Fitting a minibinder to a YkrK family protein

The site posed a mixed chemical problem. A valine and two tyrosines offered greasy surface, but they sat among serines, glutamates, a histidine and a lysine, all well served by water. A binder had to cover the first group while giving the second acceptable partners.

The target was a BS ykrK family protein from Ligilactobacillus equi, possibly a single domain of it: MEREILPAYTEIPDVGLYLEQTSNYLNRYLEPLDIKVTNSMLSNYVKKHIITSPEKKQYSRQQICYLFFITLTKSVMSLDELKLAVAMQQSSYETEVAYNYFRAELKKVVDHVFEGTNLPPLDCQKAHPNKIFLRNTILATVYQVYIKRYLHEANLLTETN

The starting binder was a helical design of 83 residues: DRIDLDELIDVQDDFSAEYQYAILLARRNGDRDFAREVRRYRRRFFRDARRLARSGYTDHRAFRRMRRTLRELRDATRDYRRR

Folding the sequences together gives this model.
């Protein structure tokens, strides 16, 4: 079995990470998806009120969970839309449940797009709208990652010839 | 016995949908008392959700209280609509 893309909720540190520690932690898991997080990006999410300010300049496990969602999906939503999506998740779900569901869905979609595995459809007539929203958001994100990776590799082949 | 992730997300989806319906109904009618009642249900629901989380999702009594809170909100909203 291939390992998960993101850490399990219980594996995420809750000792409080400073800004650079947080970006380094996020990048450990996001770099394989060709996503890079900078300190400036994280500061901007706080400045724009997409997440709350870290207490004593330290990011909590819950904030890190939301930062995984934000940094993965920011390419398919505006900052204002990200703020709405985060607010909806905060109002609707306990954080660990929402995060672990997101983590499992991300793995399924990544495996589908990159390895060709089966992606069981959601029943649009019976599934909660939030699950449909999440699945479509992850699909859009992962397809964009695929496209960028494909074109980057195509460019390298052109340059070496 | 650890409660399954699908059951956990489903009860929170159901509660969120009912909460959003009830709070919009209260706001549309300008009914601050009902809105306050609806928000009390939400606070109770997520207090139990946090208790369930702290137990490692094994506190079945907290989970049953969450489902009861959902039923109570549904009943309160239905009764409000009939007035």
């Amino acid at each position: 079995m291939e390992r998960e893309i993101l850490p399990a909720y219980t594996e995420i540190p809750d000792v409080g990470l400073y800004l650079e520690q947080t970006s380094n932690y996020l990048n450990r898991y996001l770099e394989p998806l060709d996503i890079k997080v900078t300190n400036s990006m994280l500061s901007n999410y706080v400045k724009k009120h997409i997440i709350t300010s870290p207490e004593k300049k330290q990011y909590s496990r819950q904030q890190i969970c939301y930062l995984f969602f934000i940094t993965l999906t920011k390419s398919v939503m505006s900052l204002d839309e990200l703020k709405l999506a985060v607010a909806m998740q905060q109002s609707s779900y306990e954080t660990e449940v929402a995060y672990n569901y997101f983590r499992a869905e991300l793995k399924k979609v990544v495996d589908h797009v990159f390895e060709g595995t089966n992606l069981p459809p959601l029943d649009c007539q019976k599934a909660h709208p939030n699950k449909i929203f999440l699945r479509n958001t992850i699909l859009a994100t992962v397809y964009q990652v695929y496209i960028k990776r494909y074109l980057h590799e195509a460019n390298l082949l052109t340059e070496t010839n | 016995d650890r409660i399954d992730l699908d059951e956990l997300i489903d009860v929170q989806d159901d509660f969120s949908a009912e909460y959003q319906y009830a709070i919009l109904l209260a706001r549309r009618n300008g009914d601050r008392d009902f809105a306050r009642e609806v928000r009390r249900y939400r606070r109770r629901f997520f207090r139990d959700a946090r208790r369930l989380a702290r137990s490692g999702y094994t506190d079945h009594r907290a989970f049953r209280r969450m489902r009861r809170t959902l039923r109570e909100l549904r009943d309160a909203t239905r009764d409000y609509r009939r007035r």

All structures and binding changes here were computed, not measured in the lab. Each mutant was built on the best design so far, the baseline, and compared with it. Substitutions are always in the binder.

The first mutant combined L to G at position 8 with I to L at position 9, both in helix 1. L8 had rested on the target's V97, and I9 on its Y93, V97, Y101 and K131. The predicted grip loosened sharply, and no reliable pose emerged. Glycine removes a side chain and destabilizes helices, while leucine branches differently from isoleucine, so either could have spoiled the fit.

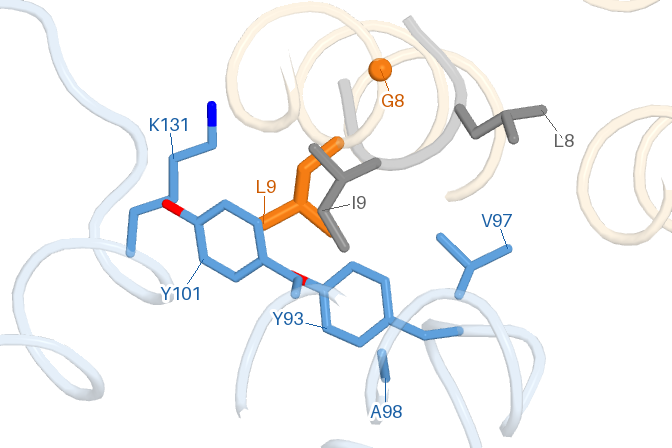
I to L at 9 and L to G at 8 near the target's Y93, V97 and Y101, with old side chains gray, new ones orange and target residues blue. The close-ups each come from a single predicted structure, whose polar contacts are dashed; the description keeps to bonds found in a majority of the models.

Next came F to Q at position 46, in helix 2, and Y to H at position 57, in a loop. F46 had lain against the target's S92 and Y93, while Y57 hydrogen-bonded to its E94 and touched E96 and V97. Swapped into the baseline, the pair severely impaired predicted binding and left the placement uncertain. Trading two large rings for smaller polar groups probably cost packing.

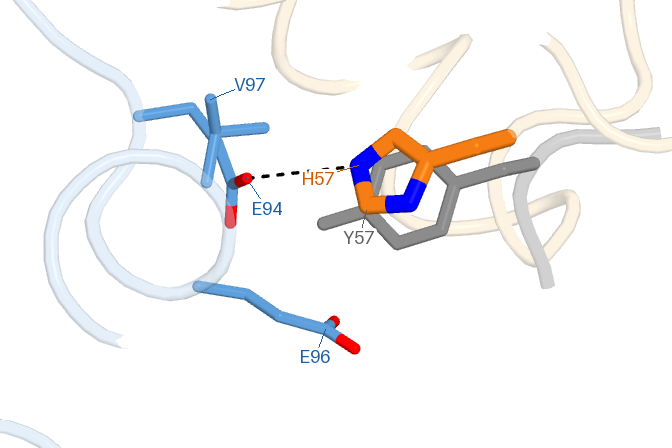
Y to H at 57 beside the target's E94, E96 and V97.

L to I at position 5 was paired with Q to R at position 20. L5 had contacted the target's V97, N100 and Y101, whereas Q20 only grazed its S92. This was a predicted loss for binding. With no dependable pose, the contacts offered no explanation.

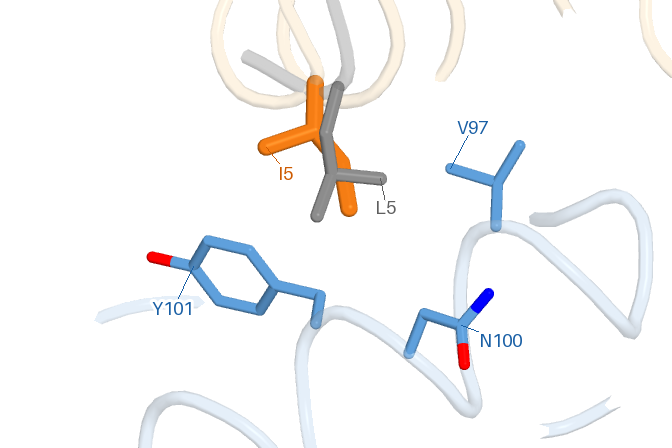
L to I at 5 with the target's V97, N100 and Y101.

Another mutant took L to N at position 5 and S to E at position 16, where the serine had sat against the target's S92. It seemed to bind less strongly than the baseline in the model. N5 hydrogen-bonded to the target's V97 backbone and still touched N100, but left Y101. E16 merely brushed the target's S92 and H128, and the binder's F46 lost the target's Y93. One new bond apparently could not repay the lost packing.

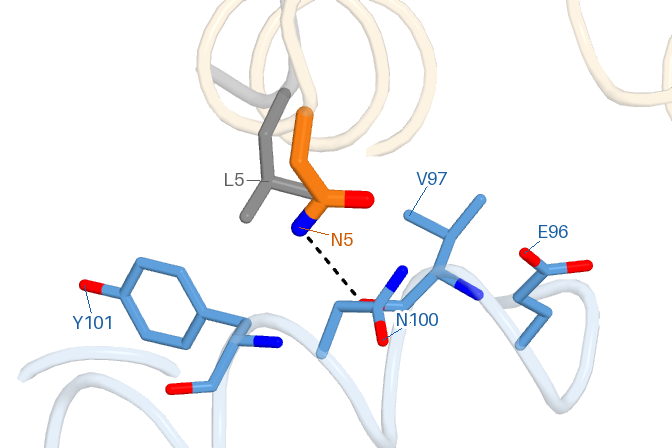
L to N at 5 near the target's V97, N100 and Y101.

D10 formed a salt bridge with the target's K131, and D14 skimmed its H128. Introducing D to M at position 10 and D to E at position 14 gave a steep decline in predicted binding, with no trustworthy pose. Methionine cannot pair with lysine's charge, a plausible cause, though E14 may have contributed.

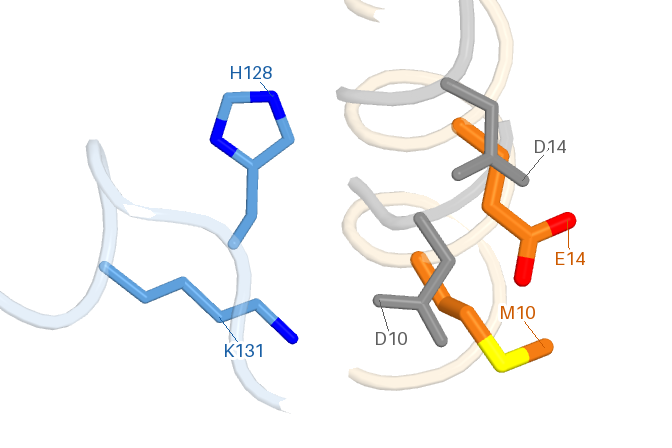
D to M at 10 and D to E at 14 with the target's H128 and K131.

The binder was then altered by Q to E at position 12 and D to K at position 13. Q12 had touched the target's Y93 and hydrogen-bonded to its E94 backbone; D13 had bonded to Y93 and leaned on H128. The computed grip weakened greatly, and the pose was unresolved. Glutamate lacks glutamine's hydrogen-bond donor, and a lysine near the target's K131 might be repelled.

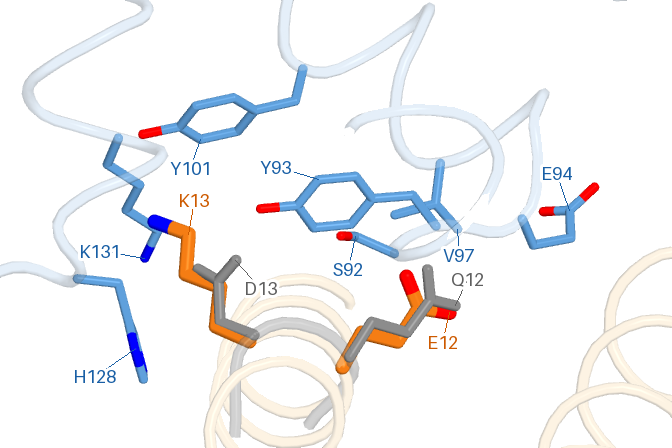
Q to E at 12 and D to K at 13, overlaid on the earlier pose, near the target's Y93, E94, H128 and K131.

S to D at position 16 and Q to E at position 20 changed two neighbors of the target's S92, one close and one glancing. Together they badly impaired modelled binding, leaving no credible pose. Two added carboxylates may have been too costly to pull out of water here.

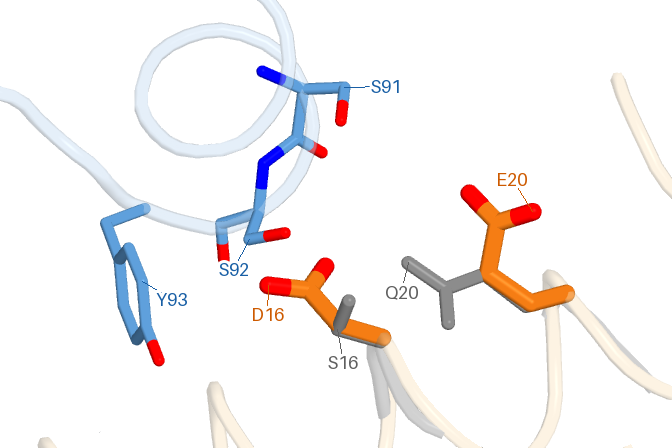
S to D at 16 and Q to E at 20, overlaid on the earlier pose, beside the target's S91, S92 and Y93.

I to E at position 9 and Q to T at position 12 replaced the two residues that shared the target's Y93 with D13. The result was a large predicted loss, without a settled pose. Glutamate probably suited the greasy patch poorly, and threonine may have been too short to reach the target's E94 backbone.

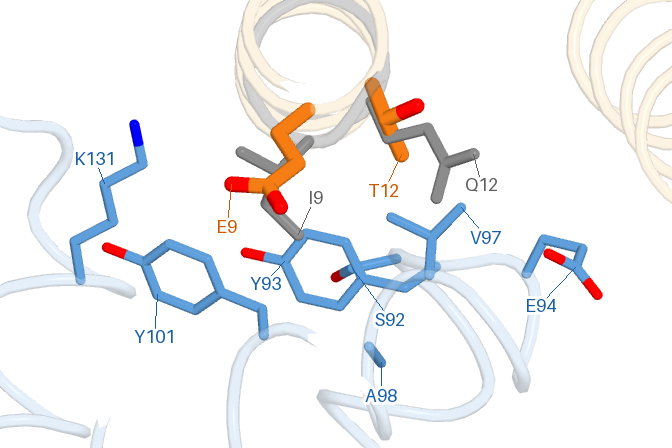
I to E at 9 and Q to T at 12, overlaid on the earlier pose, with the target's Y93, E94, V97 and Y101.

D to S at position 13 came with Q to R at position 20. The aspartate had engaged the target's Y93 and H128, and the glutamine had hardly reached its S92. This mutant appeared to bind more strongly in the model and became the baseline. S13 kept the aspartate's contacts without its charge, and R20 hydrogen-bonded to the target's S92, perhaps thanks to its longer reach. R20's presence here also cast suspicion on I5 in the earlier pairing.

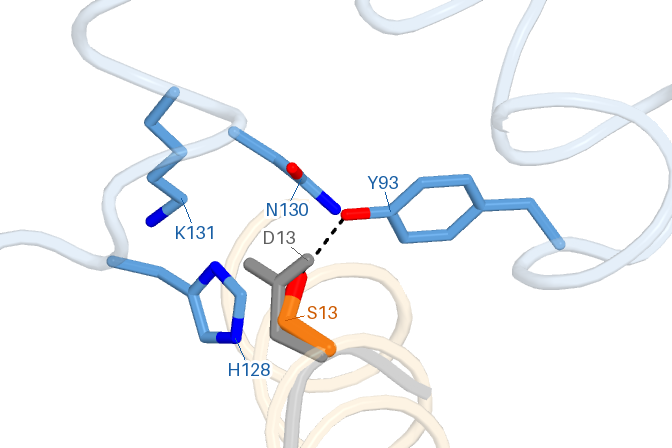
D to S at 13 near the target's Y93, H128 and K131.

D to Y at position 10 and D to E at position 14 revisited the aspartates facing the target's K131 and H128. Introducing them brought a sharp fall in predicted binding and no reliable pose. Like methionine, tyrosine could not form the salt bridge, but both mutants carried E14, so the cause stayed ambiguous.

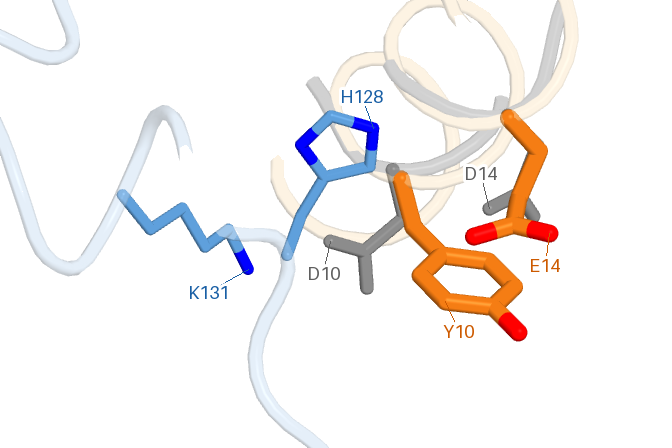
D to Y at 10 and D to E at 14, overlaid on the earlier pose, by the target's H128 and K131.

The binder next received I to F at position 9 and Q to D at position 12. I9 had nestled against the target's Y93, V97 and Y101, and Q12 still bonded to its E94 backbone. The predicted hold became far weaker and the placement doubtful. Phenylalanine may have been the wrong shape, and aspartate cannot donate a hydrogen bond.

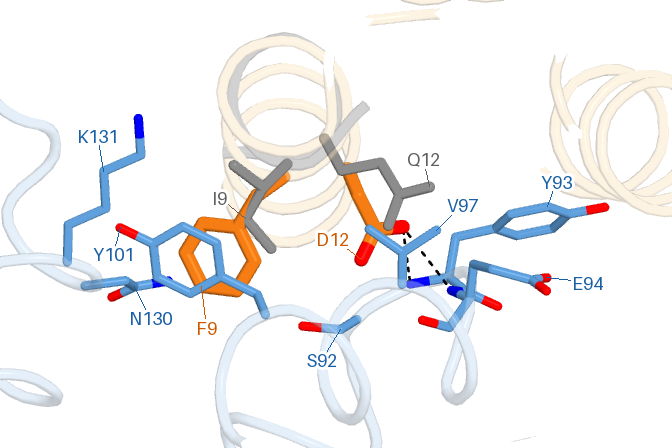
I to F at 9 and Q to D at 12 with the target's Y93, E94, V97 and Y101.

In helix 2, F46 touched the target's Y93 and A53 just reached its E94. Swapped in, F to Y at position 46 and A to I at position 53 left predicted binding about the same and were not kept. Y46 bonded to the target's S92 backbone, and I53 covered its E94, E96 and V97. However, the binder's Y57 lost its hold on the target's E94 and V97, so gains and losses may have cancelled.

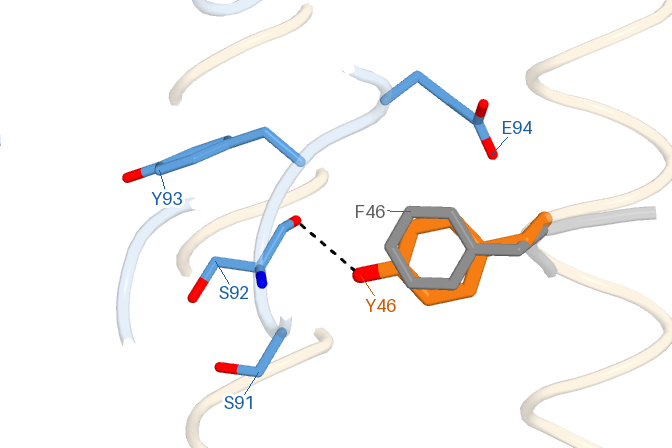
F to Y at 46 beside the target's S92, Y93 and E94.

A to E at position 17, in helix 1, and R to G at position 82, in helix 3, replaced residues with no steady target contact. The pair was binding-neutral in the prediction and was set aside. E17 only brushed the target's H128, and G82 touched nothing on the target.

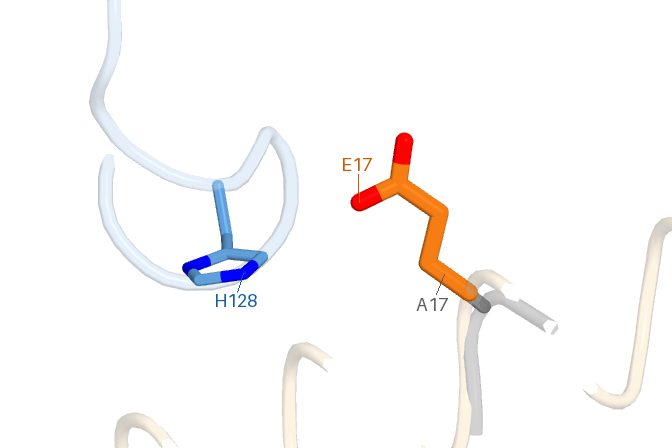
A to E at 17 near the target's H128.

A to D at position 17 was then joined by Y to L at position 41, in helix 2, another residue without lasting target contact. This mutant seemed to bind more strongly in the model and became the baseline. D17 hydrogen-bonded to the target's H128, suggesting that the shorter acid fitted better than glutamate. L41 made no contact but could have acted through the fold. Elsewhere, the binder's D6 gained a backbone hydrogen bond with the target's K131, and its F46 and A49 met the target's E94, while its L5, S13 and Y57 each lost a contact.

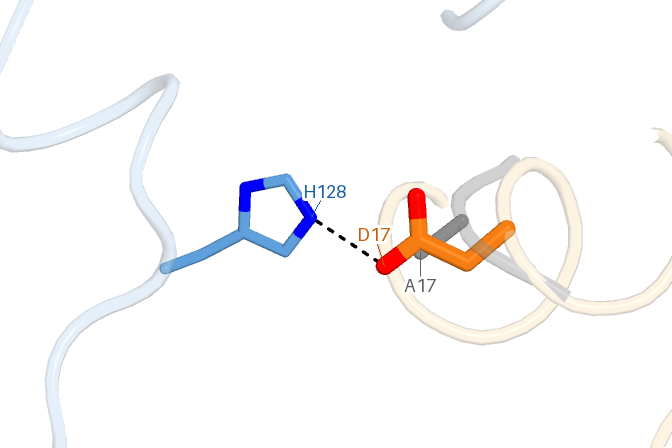
A to D at 17 with the target's H128.

Neither D1, at the chain's tip, nor E18, in helix 1, held on to the target. Introducing D to S at position 1 and E to N at position 18 gave no real shift in predicted binding, and the baseline stood. The new residues stayed clear of the target too.

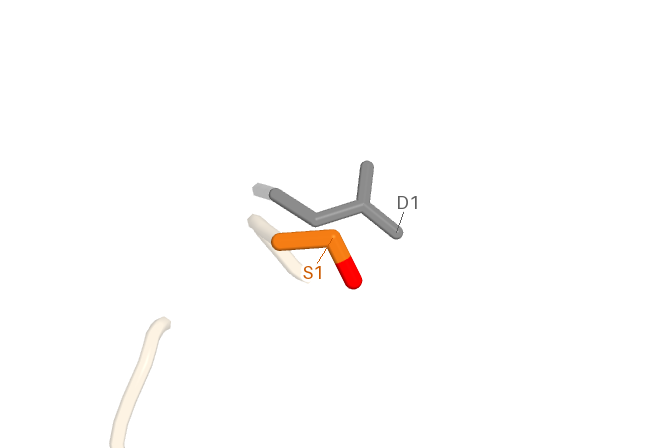
D to S at 1, with no target residue close enough to draw.

The binder was altered by D to E at position 6 and S to I at position 16. D6 had formed a salt bridge and a backbone hydrogen bond with the target's K131, and S16 had bonded to its S92 backbone. The predicted grip slackened greatly. E6 kept the bridge and touched the target's Y101, but lost the hydrogen bond and approached its like-charged E105. I16 lay against the target's S91 and S92 with no hydroxyl to offer. Repulsion and lost bonds probably outweighed the extra packing.

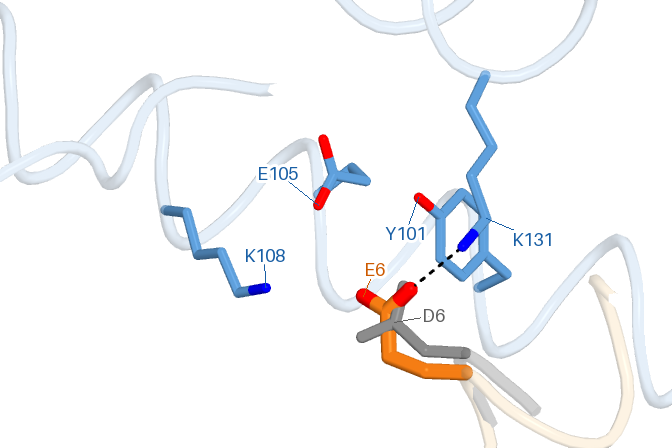
D to E at 6 among the target's Y101, E105 and K131.

L to I at position 8 changed a contact with the target's V97, and D to R at position 79 changed a helix 3 residue off the interface. Swapped into the baseline, they boosted predicted binding and were kept. I8 still rested on the target's V97, R79 made no steady contact, and the binder's S13 regained its packing against the target's Y93. These small shifts did not clearly explain the gain.

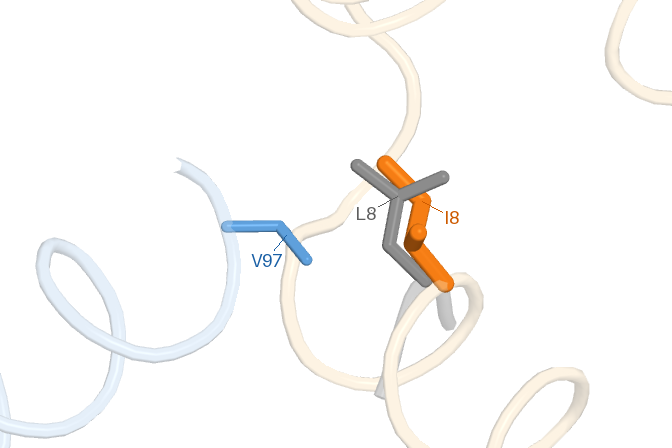
L to I at 8 beside the target's V97.

That mutant was the best overall, with a confidently modelled interface and far better predicted binding than the start. It carried I8, S13, D17, R20, L41 and R79: DRIDLDEIIDVQSDFSDEYRYAILLARRNGDRDFAREVRRLRRRFFRDARRLARSGYTDHRAFRRMRRTLRELRDATRRYRRR

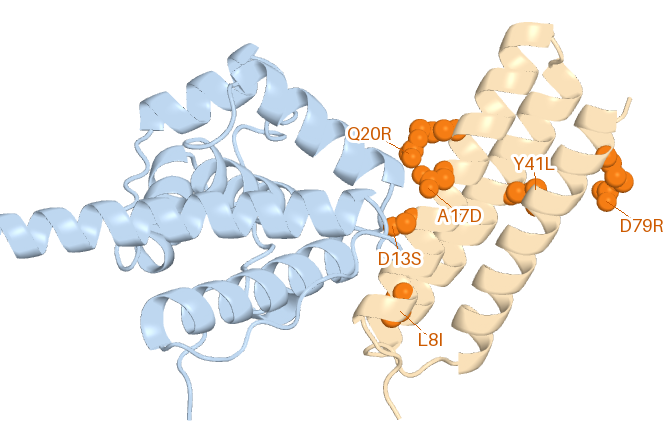
The final complex, with the target pale blue, the binder pale orange and side chains that differ from the start as orange spheres.

The predictions favored a binder whose helix 1 carried most of the interface, with aliphatic L5, I8 and I9 covering the target's Y93, V97 and Y101. Around them, they favored aspartates at 6 and 10 for the target's K131 and at 17 for its H128, Q12 for its E94 backbone, a small S13 for its Y93, and S16 and R20 for its S92. The binder's R42 bonded to the target's S91 backbone, and aromatic rings at 46 and 57 completed the cover.

Because substitutions came in pairs, the cautions are inferences. The predictions argued against glycine at 8, replacing L5, I9 or Q12, larger or acidic residues at 16, lysine at 13, and giving up the rings at 46 and 57 together. They also disfavored losing the charge at 10 while lengthening the acid at 14, and extending the acid at 6 toward the target's E105.